Q: The target is the mRNA interferase YafQ from Lactobacillales: MKIEQTPSFKRDFKKLKKKHYDMNELKKAVETLVVQDSQRLMTKYKDHALKGQWKGYRELHIEGDWLLIYKINHEAIILTLVRTGSHDELL

The starting nanobody, numbered sequentially along its chain, is: QLQLVESGGGLVQAGGSMRLSCAASGFIFSGFAGWHRQAPGKQRELVAKINAGGRTADDSVKGRFTISRDNTKNTVYLQMNSLKVEDTAVYYCAALVLDDFEIVLYWGQGTQVTVSS

A model of the two together, with the target as the first chain:
């Protein structure tokens, strides 16, 4: 699986790192996506499809109100990391 | 310089055992580490992984292959038992690494495993 990261995601990443978020928790969530551990995505990360303007995107909950918004292109086997941060800032 | 270096491959008789090593330099193994393999004419496939949820192995090698990590040596291992001819492949280790700006997937150069009948 190939990983792509949008410019918005990279800005979010840098912002959260400067705020001293535990970026290893984000890494663990991305690792779970890379291997497609469906049970862990559903149970620990509450992974689900988004609706409305976010149709075609998914979100998972890293911890607390910390979200990761992503997209998977199953045909090209590409994971695109789109946004990460608090619910109120992203949605 | 960030590197993953696999070692321990070679020729082994069917039914035998072998242990592969993957040493990291320039970063510390954490959370996820994985072993993949690529046989001639096939796609690279995940064989075993270790992460916060524990260890898992692909069904084709379950019960025969075990992944482990030695944090004191910054090294990940793949213990392979009851080897079969169909296990012949190049074995790669992989890790996700955080840098200042993004998450990066790193691969080693690979180590050849050849299982003879």
């Amino acid at each position: 699986m190939k990983i792509e990261q949008t410019p918005s995601f990279k800005r979010d990443f840098k912002k959260l790192k400067k705020k001293h978020y535990d970026m290893n928790e984000l890494k663990k969530a991305v690792e779970t996506l890379v291997v497609q551990d469906s049970q862990r995505l559903m149970t620990k990360y509450k992974d689900h499809a988004l609706k409305g303007q976010w149709k075609g995107y998914r979100e998972l909950h890293i911890e607390g109100d910390w979200l990761l918004i992503y997209k998977i292109n199953h045909e090209a086997i590409i994971l695109t990391l789109v946004r990460t941060g608090s619910h109120d800032e992203l949605l | 310089q960030l590197q993953l270096v696999e070692s321990g491959g070679g020729l082994v008789q069917a039914g035998g055992s072998m242990r592969l090593s993957c040493a990291a330099s320039g970063f510390i193994f954490s959370g996820f580490a994985g072993w993949h393999r690529q046989a001639p004419g096939k796609q690279r496939e995940l064989v075993a992984k270790i992460n916060a949820g524990g260890r898992t192995a692909d069904d084709s090698v379950k019960g025969r292959f075990t992944i482990s990590r030695d944090n004191t040596k910054n090294t990940v291992y793949l213990q392979m038992n009851s080897l079969k001819v169909e296990d012949t492949a190049v074995y790669y280790c992989a890790a996700l690494v955080l840098d200042d700006f993004e998450i990066v997937l790193y691969w080693g150069q690979g180590t050849q495993v050849t299982v003879s009948s």

A: All structures and outcomes here are computed, with each edit's effect inferred from a predicted interface rather than measured.

Q: In the binder's CDR3, Leu96 rests on target Lys27, Val30 and Glu31, with a backbone hydrogen bond to Lys27. What does leucine 96 to tyrosine do?

A: Predicted binding is weaker. The variant cannot be placed reliably, perhaps because the aromatic ring is too bulky against this helix.

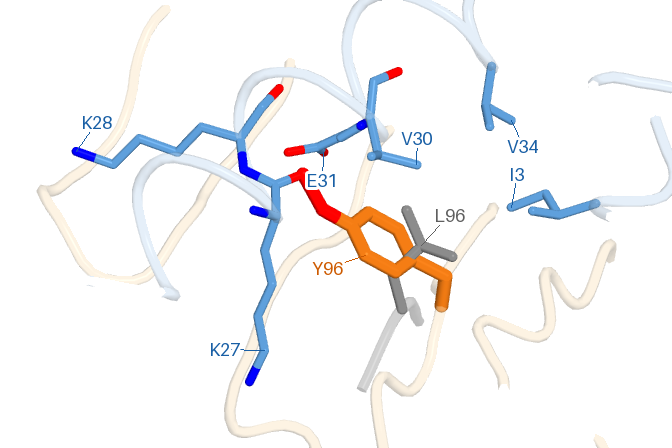
Leucine 96 to tyrosine, with the old side chain gray, the new one orange, and target residues, including Lys27, Val30 and Glu31, blue. In every panel, a dashed line is a polar contact in that particular model; the discussion ignores those that don't recur across predictions.

Q: Binder Ile103 touches target Phe13, Leu26 and Val30, and its backbone hydrogen-bonds to Gln5. What about isoleucine 103 to asparagine?

A: It weakens predicted binding and leaves the pose uncertain. A polar amide probably suits that hydrophobic patch poorly.

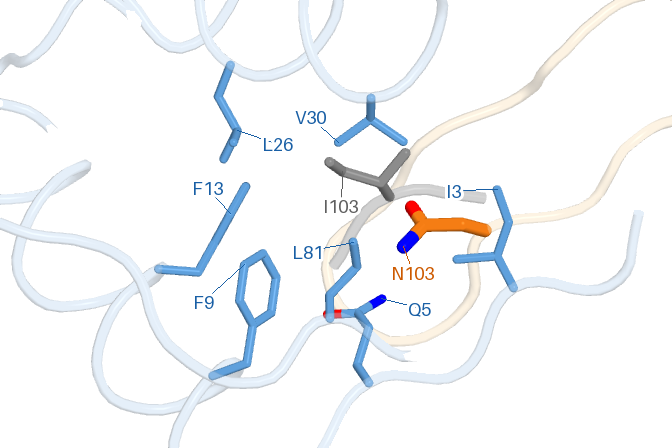
Isoleucine 103 to asparagine, near target Phe13, Leu26 and Val30.

Q: Suppose glycine 53 to tyrosine, in CDR2, comes with glutamate 102 to tryptophan. Gly53 has no stable contact, while Glu102 forms a salt bridge with target Lys10.

A: The pair is predicted to bind more weakly, with no dependable pose. Either large ring could be responsible.

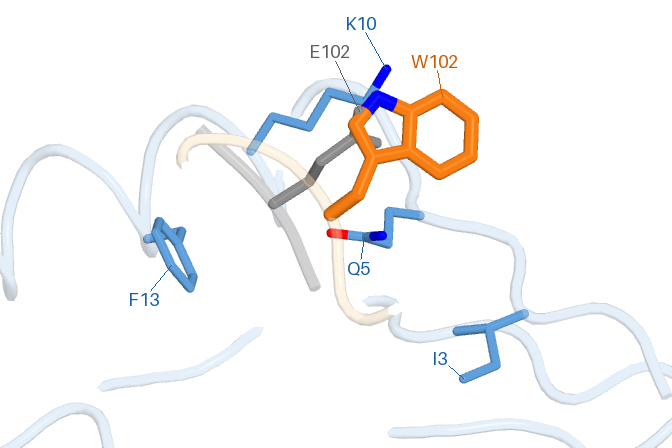
Glutamate 102 to tryptophan, near target Gln5, Lys10 and Phe13.

Q: And leucine 96 to valine with glutamate 102 to glycine, changing the residues on the target's Lys27 helix and Lys10?

A: Predicted binding is stronger, and this variant becomes the parent. Val96 retains only target Glu31, and Gly102 grazes target Gln5 and Phe13. The salt bridge is gone, and binder Leu98 and Phe101 lose some packing, so the contacts do not explain the gain.

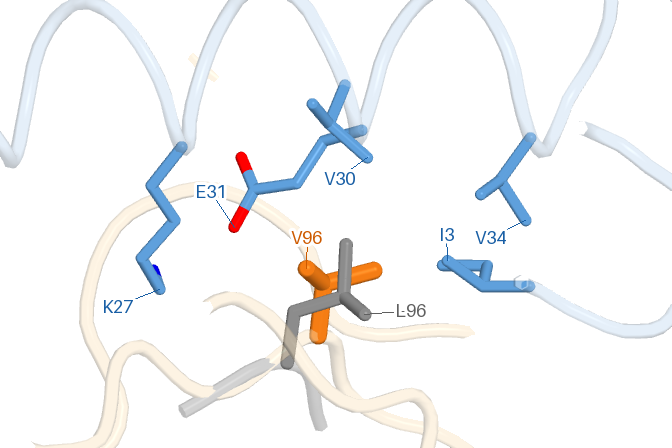
Leucine 96 to valine, near target Val30, Glu31 and Val34.

Q: With Val96 and Gly102 so placed, and Ile103 against target Leu26 and Val30, what follows from valine 96 to isoleucine, glycine 102 to asparagine and isoleucine 103 to valine?

A: Predicted binding is far weaker, and no reliable pose emerges. Shortening residue 103 may leave its patch underfilled, but the three effects cannot be separated.

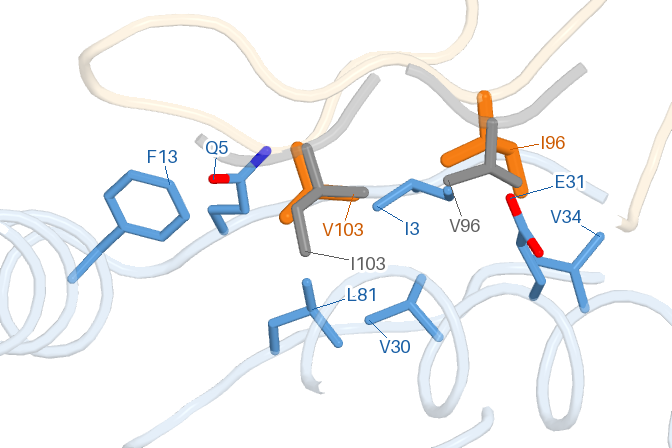
Isoleucine 103 to valine and valine 96 to isoleucine, near target Phe13, Val30 and Val34.

Q: What if valine 96 to isoleucine comes with aspartate 100 to glutamate and phenylalanine 101 to aspartate? Val96 touches target Glu31, Asp100 pairs with target Lys17, and Phe101 skims target Gln5, Lys10 and Phe13.

A: Predicted binding is about the same, so the parent stays. Ile96 adds target Val34, Asp101 forms a salt bridge with target Lys14, and Leu98 regains target Lys27, but Glu100 loses the Lys17 bridge. Gains and losses may cancel.

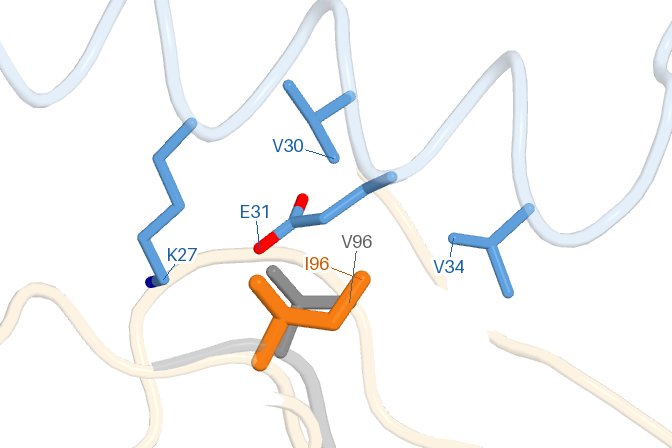
Valine 96 to isoleucine, near target Glu31 and Val34.

Q: How does isoleucine 103 to glutamine fare, where the parent meets target Gln5, Leu26 and Val30?

A: Binding is predicted to be far weaker, with no trustworthy placement. As with asparagine, the likely cost is burying a polar group among hydrophobic side chains.

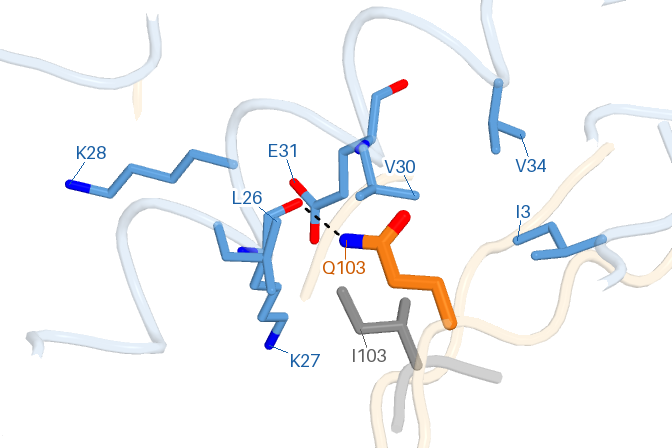
Isoleucine 103 to glutamine, with target Leu26, Lys27 and Val30.

Q: In CDR1, Phe32 lies against target Glu31 and Val35, with a backbone hydrogen bond to Glu31. What about phenylalanine 32 to isoleucine?

A: This strengthens predicted binding and is carried forward. Ile32 has no steady contact in this model, but Val96 gains target Val34 and Leu98 gains target Lys27. Removing the ring may let CDR3 settle against the helix.

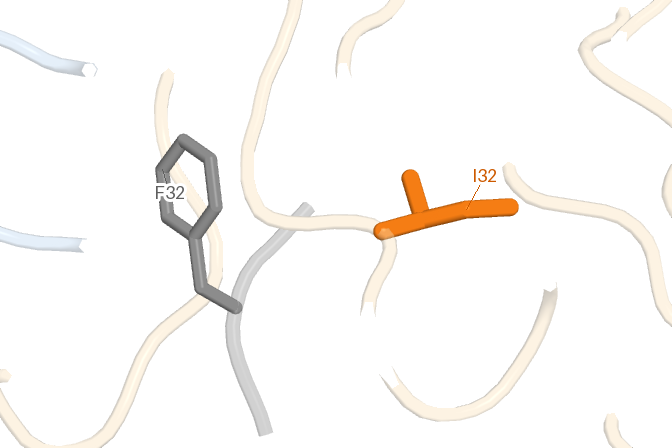
Phenylalanine 32 to isoleucine, with the old binder laid onto the new pose.

Q: Val96 now touches target Val30, Glu31 and Val34, Leu98 touches target Phe13, Met23, Asn24 and Lys27, and Gly102 makes only glancing contact. What of valine 96 to histidine, leucine 98 to aspartate and glycine 102 to tryptophan?

A: Together they make predicted binding much weaker, and the pose is unresolved. Lost hydrophobic packing and added bulk are both plausible causes.

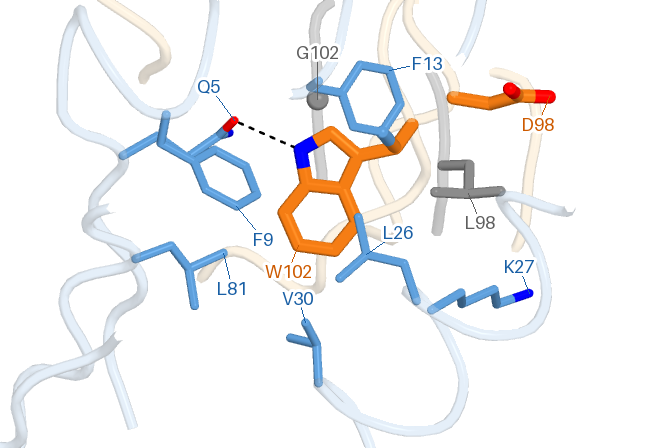
Glycine 102 to tryptophan and leucine 98 to aspartate, near target Gln5, Phe13 and Lys27.

Q: Gly53 brushes target Arg40, and Val97 brushes target Lys27. What happens with glycine 53 to serine and valine 97 to alanine?

A: Predicted binding is weaker. Ser53 gains a hydrogen bond to Arg40, Ala97 still brushes Lys27, and Ile103 adds target Phe9, so the contacts offer no clear reason.

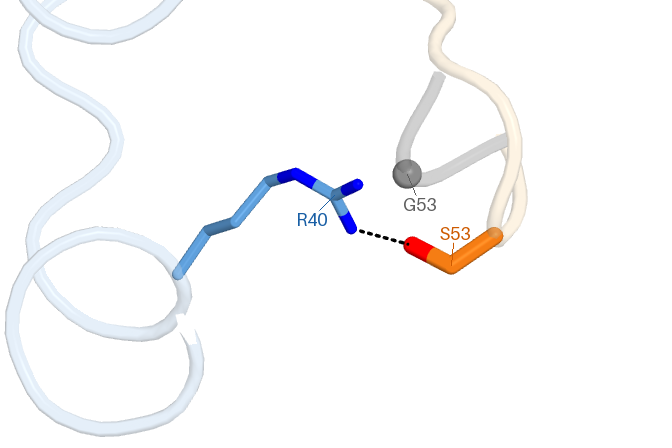
Glycine 53 to serine, beside target Arg40.

Q: And glycine 102 to methionine alone, where the binder grazes target Gln5 and Phe13?

A: Far weaker binding is predicted, without a reliable pose. The loop may favor glycine's backbone freedom, though the starting design accommodates glutamate, so size alone is an unlikely explanation.

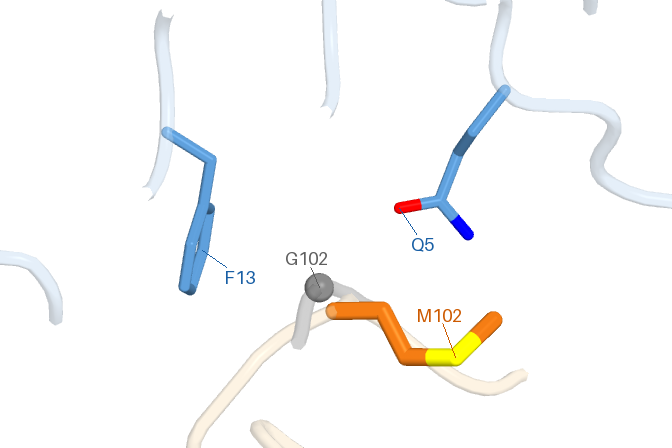
Glycine 102 to methionine, near target Gln5 and Phe13.

Q: Consider serine 30 to aspartate, aspartate 99 to glutamate and phenylalanine 101 to aspartate. The old contacts are all faint: Ser30 with target Lys27, Asp99 with target Phe13 and Lys17, and Phe101 with target Gln5, Lys10 and Phe13.

A: Predicted binding is stronger, and all three enter the parent. Their contacts remain faint, but Ile32 gains target Thr32 and Asp100 gains a backbone hydrogen bond to target Lys17. Extra negative charge plausibly suits this lysine-rich surface.

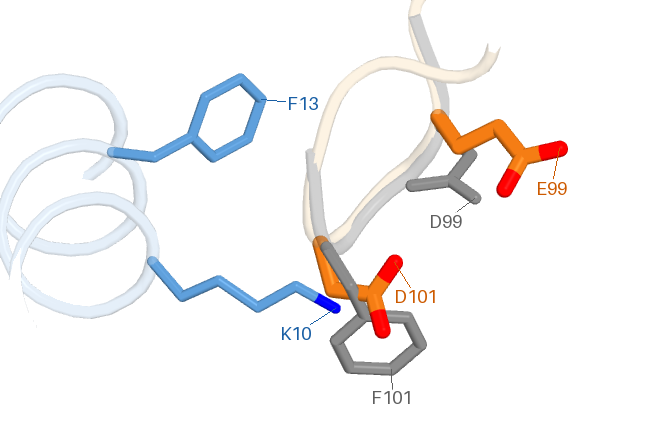
Phenylalanine 101 to aspartate and aspartate 99 to glutamate, near target Lys10 and Phe13.

Q: What about alanine 33 to valine, asparagine 51 to aspartate and valine 97 to methionine? Ala33 just reaches target Val35, Asn51 hydrogen-bonds to target Asp37, and Val97 has no steady partner.

A: Predicted binding is essentially unchanged, and the parent stays. Asp51 forms a salt bridge with target Arg40, possibly offset by Val96 losing target Val34 and framework Trp107 losing its hydrogen bond to target Met1.

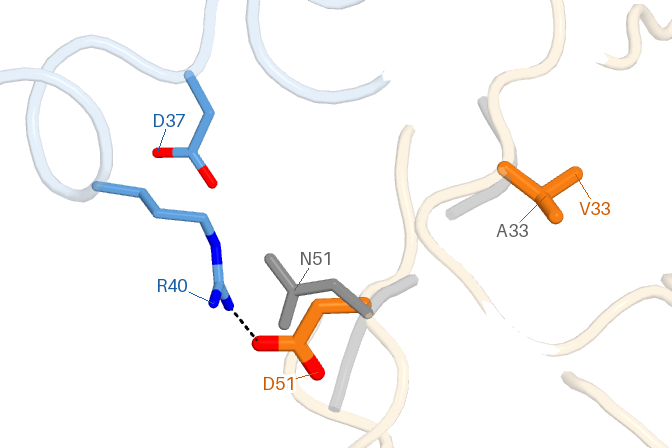
Asparagine 51 to aspartate and alanine 33 to valine, with target Asp37 and Arg40.

Q: Val96 sits on target Val30, Glu31 and Val34, and Ile103 on target Phe13, Leu26 and Val30. How do valine 96 to leucine and isoleucine 103 to proline fare?

A: They weaken predicted binding. Leu96 trades target Val34 for Lys27, while Pro103 trades target Leu26 for Phe9 and Leu81. Binder Asp30 gains a salt bridge to Lys27, but hydrogen bonds to target Lys17 and Met1 disappear, suggesting that the loop sits differently.

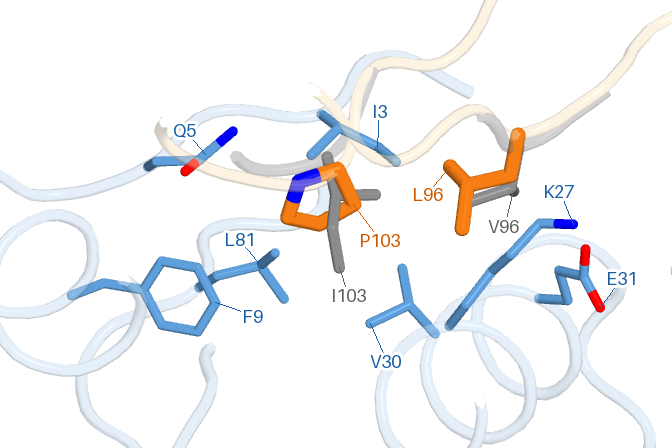
Isoleucine 103 to proline and valine 96 to leucine, near target Phe9, Lys27 and Val30.

Q: And valine 96 to isoleucine by itself, starting from those same helix contacts?

A: The prediction is weaker binding. Ile96 keeps them and adds target Lys27, which also pairs with binder Asp30, but Ile32 loses target Glu31 and Thr32. The extra carbon may displace the neighboring CDR1.

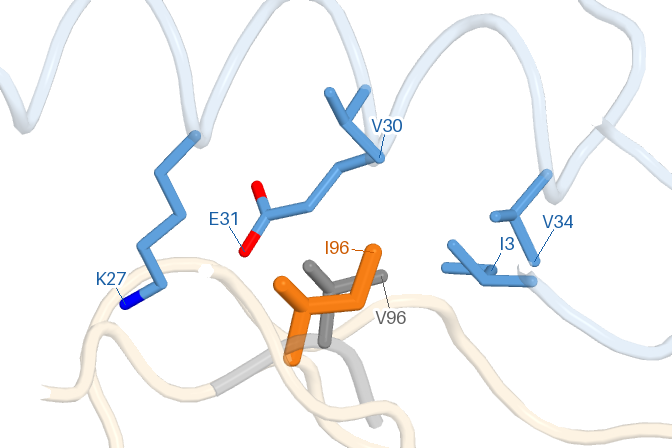
Valine 96 to isoleucine, near target Lys27, Val30, Glu31 and Val34.

Q: What does asparagine 51 to aspartate do alongside arginine 55 to threonine? Asn51 hydrogen-bonds to target Asp37, and Arg55 has no stable contact.

A: Predicted binding is stronger, making this the parent. Asp51 bridges to target Arg40 despite the like charge of Asp37 nearby, and binder Lys49 bridges to Asp37. Thr55 has no steady partner, and Ile32 loses target Thr32. The charge pairs probably help, though neither edit is tested alone.

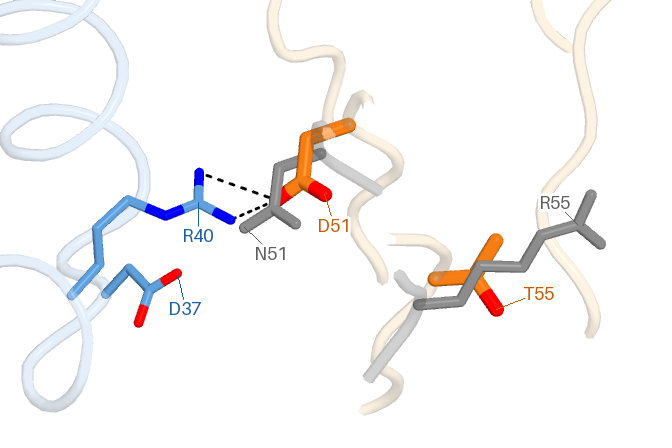
Asparagine 51 to aspartate and arginine 55 to threonine, with target Asp37 and Arg40.

Q: Asp101 skims target Lys10, Phe13 and Lys14, and Gly102 skims target Gln5 and Phe13. What about aspartate 101 to glycine with glycine 102 to asparagine?

A: Modelled binding comes out weaker. Asn102 hydrogen-bonds to Gln5, but Asp100 loses its backbone bond to target Lys17. Removing a negative charge or moving the glycine could account for it.

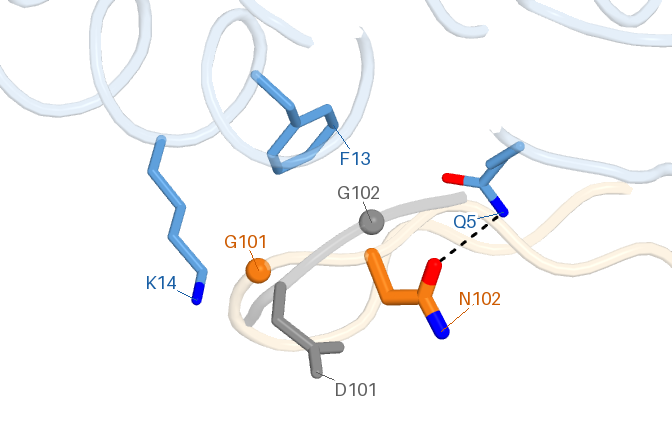
Aspartate 101 to glycine and glycine 102 to asparagine, near target Gln5, Phe13 and Lys14.

Q: Gly31 lightly touches target Lys27 and Glu31, while Val97 has no steady contact. What comes of glycine 31 to alanine with valine 97 to methionine?

A: Predicted binding is far weaker. Both new residues graze Lys27, while Ile32 loses packing against target Val35, and Lys49 against target Val35 and Asp37. Met97 also appears in a neutral variant, which casts suspicion on Ala31 without isolating it.

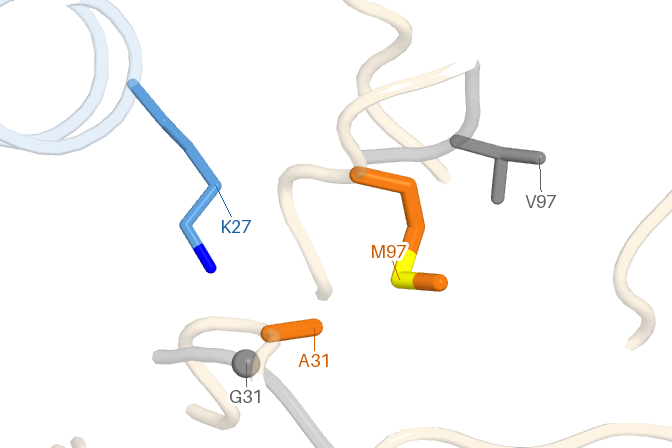
Glycine 31 to alanine and valine 97 to methionine near target Lys27, with the old binder laid onto the new pose.

Q: Which design is best overall?

A: It combines serine 30 to aspartate, phenylalanine 32 to isoleucine, asparagine 51 to aspartate, arginine 55 to threonine, leucine 96 to valine, aspartate 99 to glutamate, phenylalanine 101 to aspartate and glutamate 102 to glycine. Its interface is confidently modelled, and predicted binding is far stronger than at the start. Its sequence is: QLQLVESGGGLVQAGGSMRLSCAASGFIFDGIAGWHRQAPGKQRELVAKIDAGGTTADDSVKGRFTISRDNTKNTVYLQMNSLKVEDTAVYYCAAVVLEDDGIVLYWGQGTQVTVSS

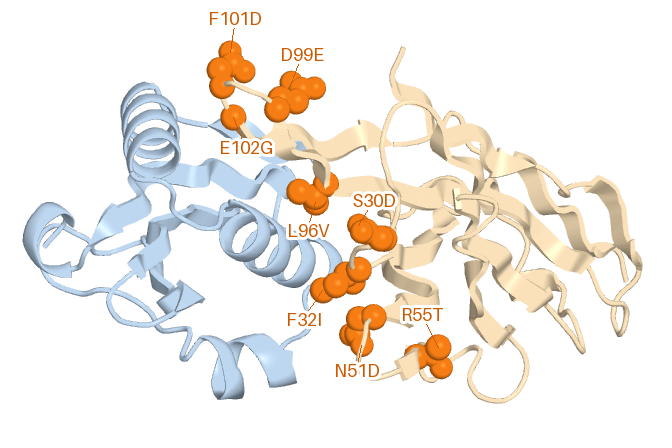
The final complex, with the target pale blue, the binder pale orange, and side chains that differ from the start as orange spheres.

Q: What does this target want from a binder?

A: The predictions favor modest aliphatic side chains at the center: Ile32 on target Glu31 and Val35, Val96 on target Val30, Glu31 and Val34, Leu98 on target Phe13 and Met23, and Ile103 on target Val30, its backbone bonded to Gln5. Binder Leu46 adds packing on target Val35, and binder Leu105 and Trp107 cover the target's N-terminus.

Around that center they favor complementary charges, with binder Asp100, Asp51 and Lys49 facing target Lys17, Arg40 and Asp37, respectively, and an acidic CDR3 that keeps Gly102. They disfavor polar amides at binder position 103, side chains larger than valine at 96, and, less certainly, replacing Gly31 or Gly53. An added contact does not ensure stronger predicted binding, especially when a neighboring loop loses its own.